# Mutating a nanobody against PatD

Target, the bacterial heterocyst frequency control protein PatD: MLPTLHQNAYQKLLTLLRGLREQLDSPNSRVTVIQEKFQQIQQVFQEEVMLLESDELEGTFASHFQSMQTEMHRALRLLGTDILFLRSSKQAATSEQRLAAIRDRVDNSIGFCQAILTFESE

Starting binder, a 122-residue nanobody: QVQLQESGGGLVQAGGSLRLSCAASGNLSNIKSMGWYRQAPGKERELVAGIVLDFLKTYADSVKGRFTISRDNAKNTVYLQMNSLKPEDTAVYYCAVLTSYNLYRPGGYAYWGQGTQVTVSS

Co-folded model of the target and the binder:
């Protein structure tokens, strides 16, 4: 189990990712609402998650935690790129393809946060 | 293509132990997570234990403290050590490897083994 500060930050990120996932299922979802929810995710990641320290974690897990932070950062950068491309899409068919890809990336990010929050120490 | 070969199932008395093995071969370059799932008669397939990023281990609540997932990277093999077995653990156990991090929504991201029967008698 992560320390309380680390758990709280990742739980907040997970809650926001789930909120974005719900928005992506809305039949009248607007790109501006999707972008606003993603900005909230970026803000929590930059202000709370990226600032988490690994020095209070035991040795080998500290390097694992750094790998977790790096991969979460990568996942959010890729998600942001897909959302940016959604903004530039003008055709309904292209928009649906991009929305499907965004849903997949958000589901993947949710799964990653869940693994971080539920992992078992050996 | 990825191929999975499961072994280690069988009949065991309550309180006993079994160790399941899952050997993976083929193109594993895109695999992000792996896990063991089970399906008892009349029930849906459920995640039992999983590994994300080779070190984030998660367990179903019903098996915590009794089952241990592990991996031998040199042999591309995933293990499930099952201790203190109960009749409720009776199921077909499936190995899966995923190209995503979301073990709870494997979908089209998963390659599956054929399953191995585990039967726990009282």
């Amino acid at each position: 189990m992560l320390p309380t500060l680390h758990q709280n930050a990742y739980q907040k990120l997970l809650t926001l990712l789930r909120g974005l996932r719900e928005q992506l299922d809305s039949p009248n979802s607007r790109v501006t609402v999707i972008q606003e929810k993603f900005q909230q995710i970026q803000q929590v990641f930059q202000e709370e998650v990226m600032l988490l320290e690994s020095d209070e974690l035991e040795g080998t897990f500290a390097s694992h935690f750094q790998s977790m932070q790096t991969e979460m950062h990568r996942a959010l950068r890729l998600l942001g790129t897909d959302i940016l491309f959604l903004r530039s899409s003008k055709q309904a068919a292209t928009s649906e393809q991009r929305l499907a890809a965004i849903r997949d990336r958000v589901d993947n990010s949710i799964g990653f946060c869940q693994a971080i929050l539920t992992f078992e120490s050996e | 293509q990825v191929q999975l070969q499961e072994s280690g199932g069988g009949l065991v008395q309550a309180g006993g132990s079994l160790r399941l093995s899952c050997a993976a071969s083929g193109n594993l370059s895109n695999i992000k997570s792996m896990g063991w799932y089970r399906q008892a008669p009349g029930k849906e397939r459920e995640l039992v234990a999983g590994i994300v990023l080779d070190f984030l281990k998660t367990y179903a609540d019903s098996v915590k403290g009794r089952f241990t997932i592990s991996r031998d990277n040199a042999k591309n093999t995933v293990y499930l050590q099952m201790n203190s077995l109960k009749p409720e653990d009776t199921a077909v156990y499936y190995c899966a490897v995923l190209t995503s991090y979301n073990l709870y929504r494997p979908g089209g991201y998963a390659y599956w083994g054929q399953g191995t029967q585990v039967t726990v008698s009282s």

The site was a mostly helical surface of PatD. The binder's CDR2 faced a largely hydrophobic patch of the target (Met68, Phe112, Ala115, Ile116, Phe119) and the loop carrying Glu120, while CDR3 reached the target's more polar Glu71, Asp104, Asp107 and Asn108. Numbering runs sequentially along each chain and follows no antibody scheme.

All structures and binding effects here were inferred by computation, not observed. Each trial mutated the baseline, meaning the best design up to that point.

## 1. Binder position 55

The variant with tryptophan in place of Phe55 was predicted to be a weaker binder than the baseline. In CDR2, phenylalanine had rested against the target's His64, Ser67 and Met68. The variant could not be placed reliably, so crowding by the larger ring was only a possible explanation.

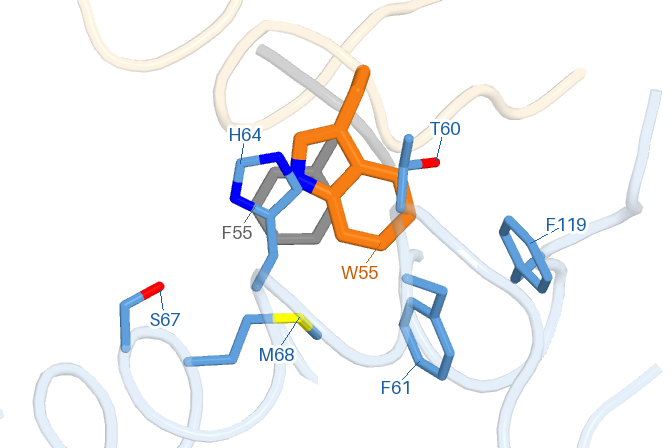
Tryptophan in place of Phe55 near the target's His64, Ser67 and Met68, with the old side chain gray, the new one orange and target residues blue. Throughout, dashed lines are the polar contacts of just the one model drawn; the discussion ignores those that don't recur across predictions.

## 2. Binder position 105

When introduced into CDR3, lysine in place of Arg105 improved predicted binding and became the baseline. Both side chains formed a salt bridge with the target's Asp107 and lay near its like-charged Arg21. Elsewhere, the binder's Lys32 gained a salt bridge to the target's Glu71, while the binder's Val52 and Thr58 lost contacts. These mixed changes did not clearly explain the gain.

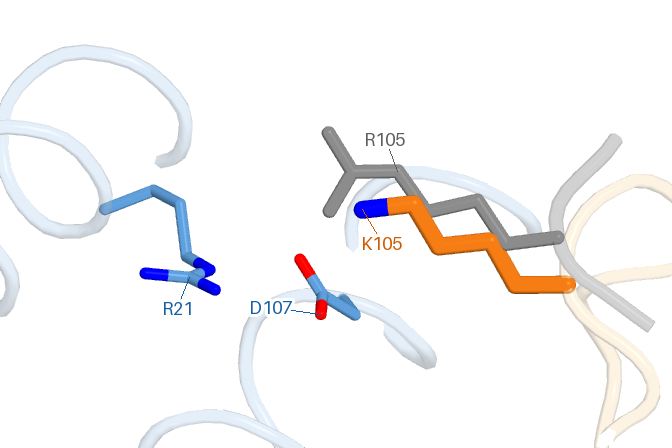
Lysine in place of Arg105, with the target's Arg21 and Asp107.

## 3. Binder position 100

With asparagine in place of Ser100, the modelled binder performed on par with the baseline. Serine in CDR3 had only grazed the target's Asn108, whereas the longer asparagine lay against it. The added contact apparently counted for little, and serine stayed.

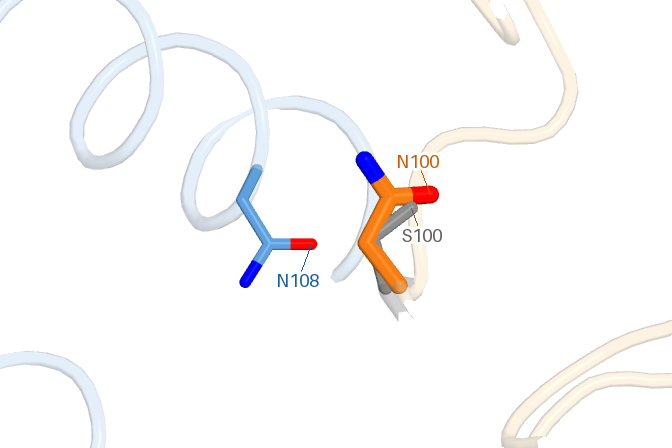
Asparagine in place of Ser100, with the target's Asn108.

## 4. Binder positions 57 and 109

Threonine in place of Lys57, with proline in place of Tyr109, lowered predicted affinity sharply. Position 57 lost its backbone hydrogen bond to the target's Glu120, which also lost contact with the binder's Tyr59 and Lys64. Proline, lacking tyrosine's hydroxyl, gave up the hydrogen bond to the target's Asp104. Either mutation could have been responsible, and neither was kept.

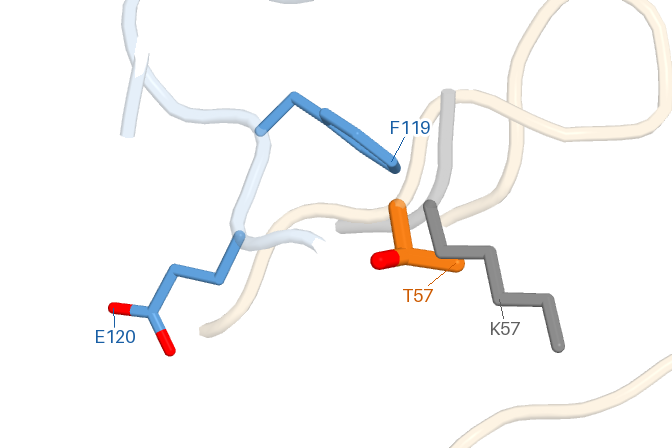
Threonine in place of Lys57, with the target's Phe119 and Glu120.

## 5. Binder positions 101 and 109

Asparagine in place of Tyr101 and tryptophan in place of Tyr109 made a weaker predicted binder than the baseline. Asn101 still hydrogen-bonded to the target's Glu71 and touched Phe112, but lost the packing and backbone hydrogen bond at its Asn108. Trp109 leaned on the target's Asp104 without hydrogen-bonding. The lost polar contacts may have outweighed new ones in CDR2, and the pair was dropped.

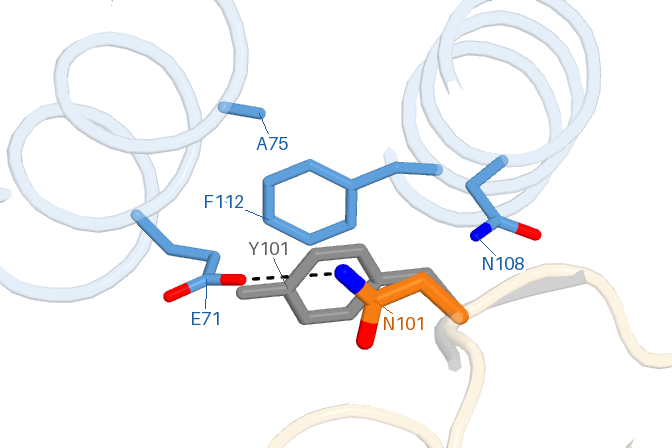
Asparagine in place of Tyr101, with the target's Glu71, Asn108 and Phe112.

## 6. Binder positions 57 and 109

Introducing arginine in place of Lys57 and glutamine in place of Tyr109 impaired modelled binding. Arg57 kept the backbone hydrogen bond to the target's Glu120 and added a salt bridge to its Glu122. However, Gln109 made no lasting contact, and the binder's Lys32 lost its salt bridge. The new charge pair apparently did not compensate, so the baseline stood.

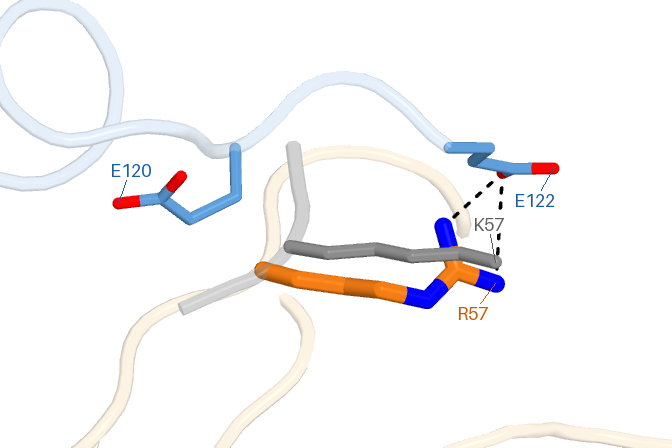
Arginine in place of Lys57, with the target's Glu120 and Glu122.

## 7. Binder positions 56 and 101

The variant with methionine in place of Leu56 and leucine in place of Tyr101 was predicted to perform better than the baseline, and replaced it. Leu56 had touched the target's Ala115, Ile116 and Phe119, and the longer, flexible methionine also reached Met68 and Phe112. Leu101 gave up the hydrogen bond to the target's Glu71 but kept the backbone bond to its Asn108. Fuller hydrophobic coverage plausibly helped, though neither mutation was isolated.

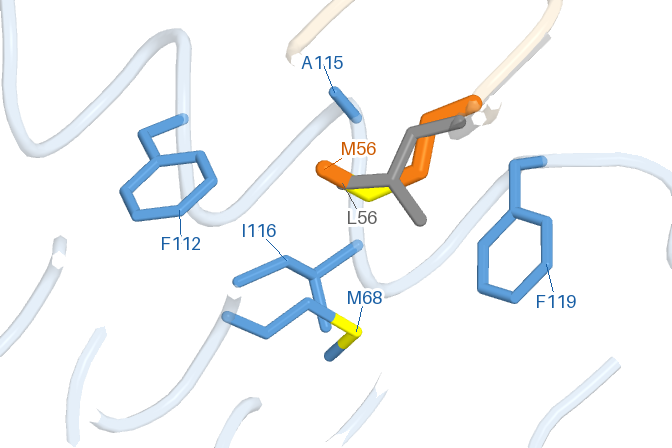
Methionine in place of Leu56, with the target's Met68, Phe112, Ala115, Ile116 and Phe119.

## 8. Binder positions 105 and 109

Valine in place of Lys105, with arginine in place of Tyr109, greatly reduced computed affinity. Short, uncharged valine lost the salt bridge to the target's Asp107, while Arg109 traded a hydrogen bond for a salt bridge to the target's Asp104. Charge pairing at these aspartates may not have been interchangeable, and both mutations were discarded.

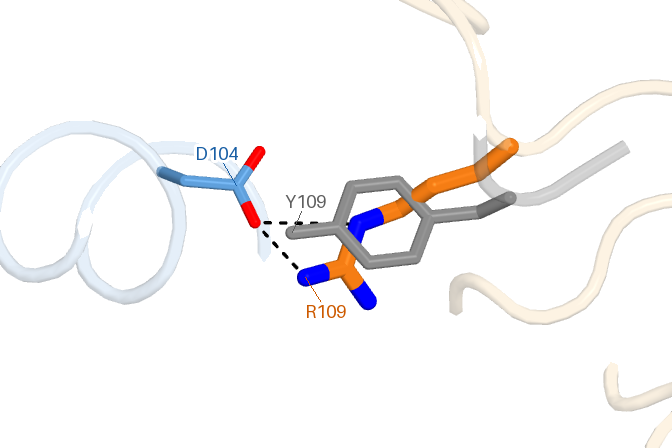
Arginine in place of Tyr109, with the target's Asp104.

## 9. Binder positions 55 and 56

The variant with tyrosine in place of Phe55 and arginine in place of Met56 was a far weaker predicted binder and was not kept. Phe55 had touched the target's His64, Met68 and Phe119, while Met56 covered the hydrophobic patch. No dependable pose emerged. Burying a charge at position 56 would be costly, but the pair could not be separated.

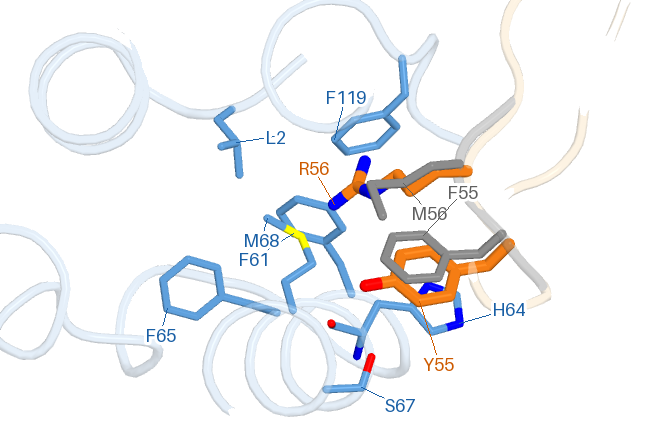
Arginine in place of Met56 and tyrosine in place of Phe55, laid onto the earlier design's pose near the target's His64, Met68 and Phe119.

## 10. Binder positions 55 and 109

Together, isoleucine in place of Phe55 and phenylalanine in place of Tyr109 severely impaired predicted binding. The first removed the ring beside the target's His64 and Met68, and the second removed the hydroxyl suited to its Asp104. The variant's placement was too uncertain to show which mattered, and the baseline remained.

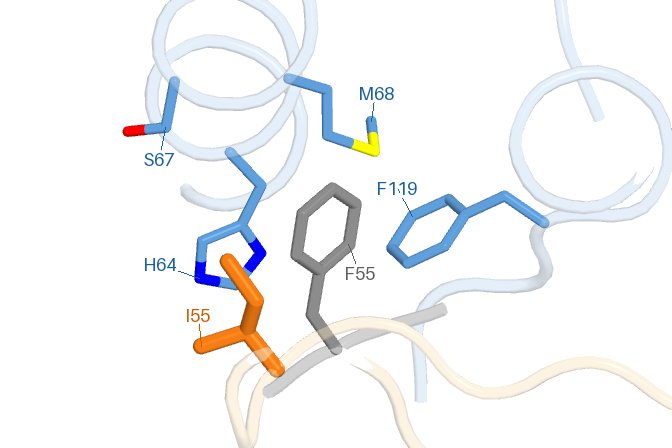
Isoleucine in place of Phe55, with the target's His64, Met68 and Phe119.

## 11. Binder positions 57 and 100

With glutamate in place of Lys57 and threonine in place of Ser100, predicted binding was about level with the baseline, which was retained. Reversing the charge removed a salt bridge to the target's Glu122, and threonine, like serine, only brushed the target's Asn108. This suggested that a positive charge at position 57 was dispensable.

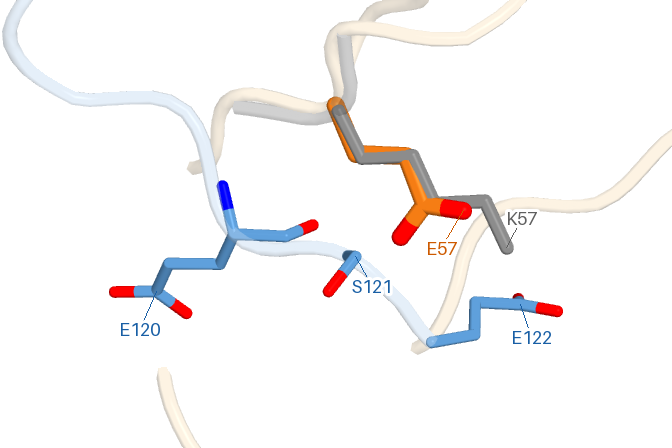
Glutamate in place of Lys57, with the target's Glu120 and Glu122.

## 12. Binder position 53

Phenylalanine in place of Leu53 lowered modelled affinity steeply and was rejected. This CDR2 leucine had sat against the target's Glu71 and Phe112. The variant had no trustworthy pose, but the space may have been too tight for a rigid ring.

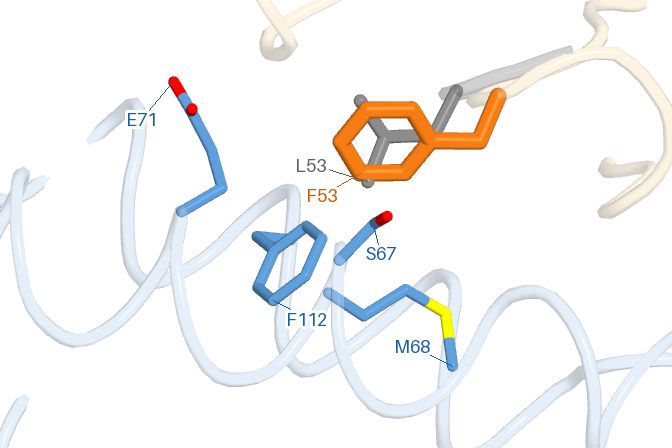
Phenylalanine in place of Leu53, with the target's Met68, Glu71 and Phe112.

## 13. Binder positions 55 and 101

Tyrosine in place of Phe55 and alanine in place of Leu101 gave a stronger predicted binder, which became the baseline. Tyr55 stayed on the target's His64 and Met68 but left Phe119. Ala101 shed the packing against the target's Glu71 and Asn108, kept the backbone hydrogen bond to Asn108, and lay against Gly111 and Phe112.

The binder's Thr58 regained a hydrogen bond to the target's Thr118, and the binder's Tyr104 met the target's Gln114, although the Lys32 salt bridge was lost. A smaller side chain may have let CDR3 settle closer to the helix.

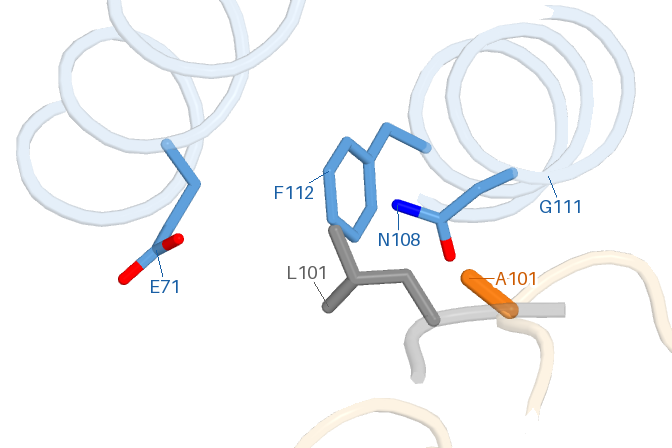
Alanine in place of Leu101, with the target's Glu71, Asn108, Gly111 and Phe112.

## 14. Binder positions 100 and 104

Introducing leucine in place of Ser100 and asparagine in place of Tyr104 badly impaired computed binding, and neither was kept. Serine had skimmed the target's Asp107 and Asn108, and tyrosine had rested on its Gln114. With no reliable pose, hydrophobic bulk beside polar residues and loss of the ring both remained possible causes.

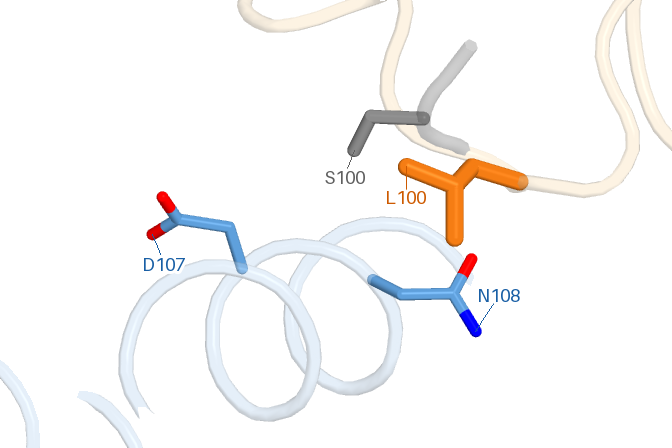
Leucine in place of Ser100, with the target's Asp107 and Asn108.

## 15. Binder positions 56 and 104

The variant with arginine in place of Met56 and phenylalanine in place of Tyr104 was predicted to perform far worse than the baseline, which stood. Its position on the target was unresolved. Phe104 preserved the ring that had met the target's Gln114, whereas Arg56 brought charge to the hydrophobic patch. Shared with trial 9, arginine was the likelier cause.

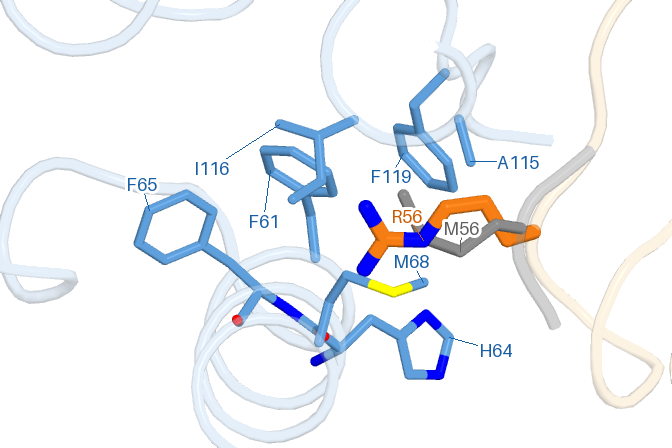
Arginine in place of Met56, laid onto the earlier design's pose near the target's Met68, Ala115, Ile116 and Phe119.

## 16. Binder positions 53 and 57

Threonine in place of Leu53, with arginine in place of Lys57, cut predicted affinity heavily, so both were dropped. Leucine had spanned the target's Met68, Glu71 and Phe112, but the smaller, polar threonine reached only Phe112. Arg57 kept the backbone bond to the target's Glu120 and touched its Glu122, making lost packing at position 53 the more plausible explanation.

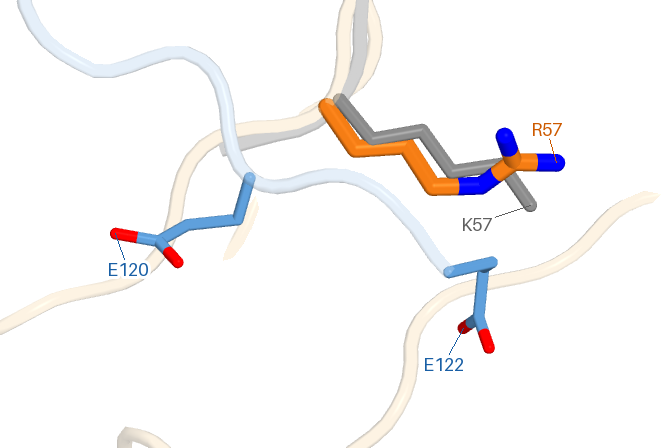
Arginine in place of Lys57, with the target's Glu120 and Glu122.

## 17. Binder positions 55 and 101

Phenylalanine in place of both Tyr55 and Ala101 produced a much weaker predicted binder and was not adopted. Phe55 regained the target's Phe119, and Phe101 touched its Glu71 and Asn108 but left Gly111. Meanwhile, the binder's Thr58 and Lys64 lost their bonds to the target's Thr118 and Glu120. Bulk at position 101 may have shifted the binder.

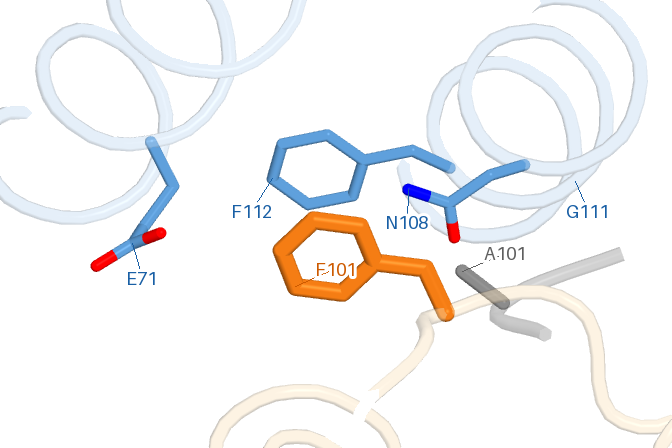
Phenylalanine in place of Ala101, with the target's Glu71, Asn108, Gly111 and Phe112.

## 18. Binder position 101

On its own, leucine in place of Ala101 greatly impaired predicted binding, so alanine stayed. Leucine kept the backbone hydrogen bond to the target's Asn108 but pressed on that residue instead of Gly111, and the binder's Tyr109 lost its hold on the target's Asp107. This isolated alanine's advantage, at least alongside Tyr55, and suggested that a small side chain fitted best opposite the glycine.

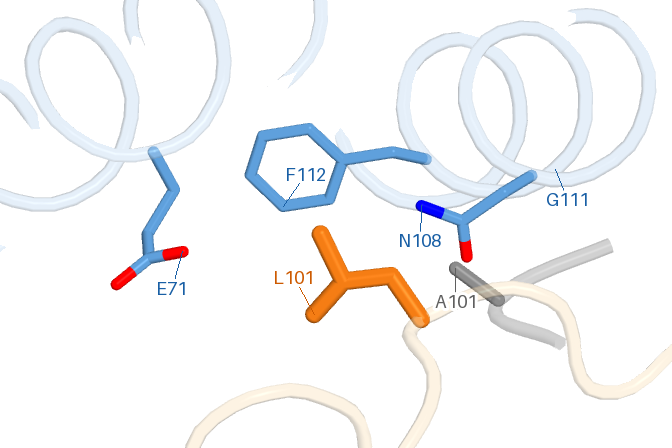
Leucine in place of Ala101, with the target's Glu71, Asn108, Gly111 and Phe112.

## The final design and what the predictions favored

The best design came from trial 13 and carried Tyr55, Met56, Ala101 and Lys105. It was predicted to bind far better than the starting nanobody, with a confidently modelled interface.

Final binder: QVQLQESGGGLVQAGGSLRLSCAASGNLSNIKSMGWYRQAPGKERELVAGIVLDYMKTYADSVKGRFTISRDNAKNTVYLQMNSLKPEDTAVYYCAVLTSANLYKPGGYAYWGQGTQVTVSS

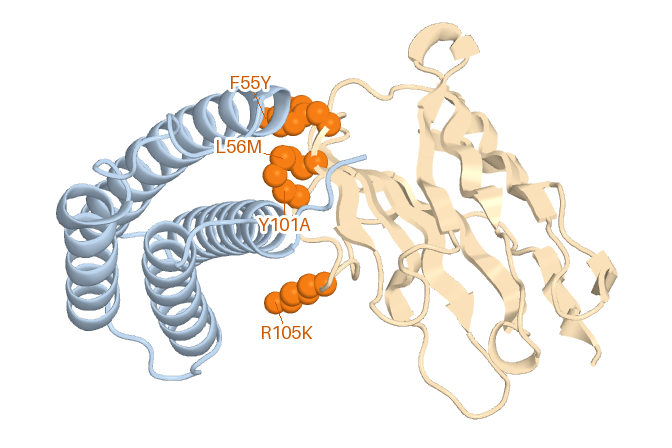
The whole final complex, with the target pale blue, the binder pale orange and side chains that differ from the start shown as orange spheres.

Against PatD's hydrophobic patch, the predictions favored leucine at binder position 53, a phenylalanine-sized ring at 55 and a flexible nonpolar side chain at 56, although Tyr55 and Met56 were each adopted alongside another mutation. In CDR3, they favored alanine at 101 against the target's Gly111 and Phe112, lysine at 105 beside its Asp107, and tyrosine at 109 to hydrogen-bond with its Asp104 and Asp107. The binder's Thr58 and framework Lys64 held the target's Thr118 and Glu120 but were never mutated. Positions 57 and 100 tolerated some polar substitutions without predicted gain.

The clearest things to avoid were phenylalanine at 53, tryptophan at 55 and leucine in place of Ala101. Paired mutations also argued, less directly, against threonine at 53, arginine at 56, removing the charge at 105 and replacing Tyr109.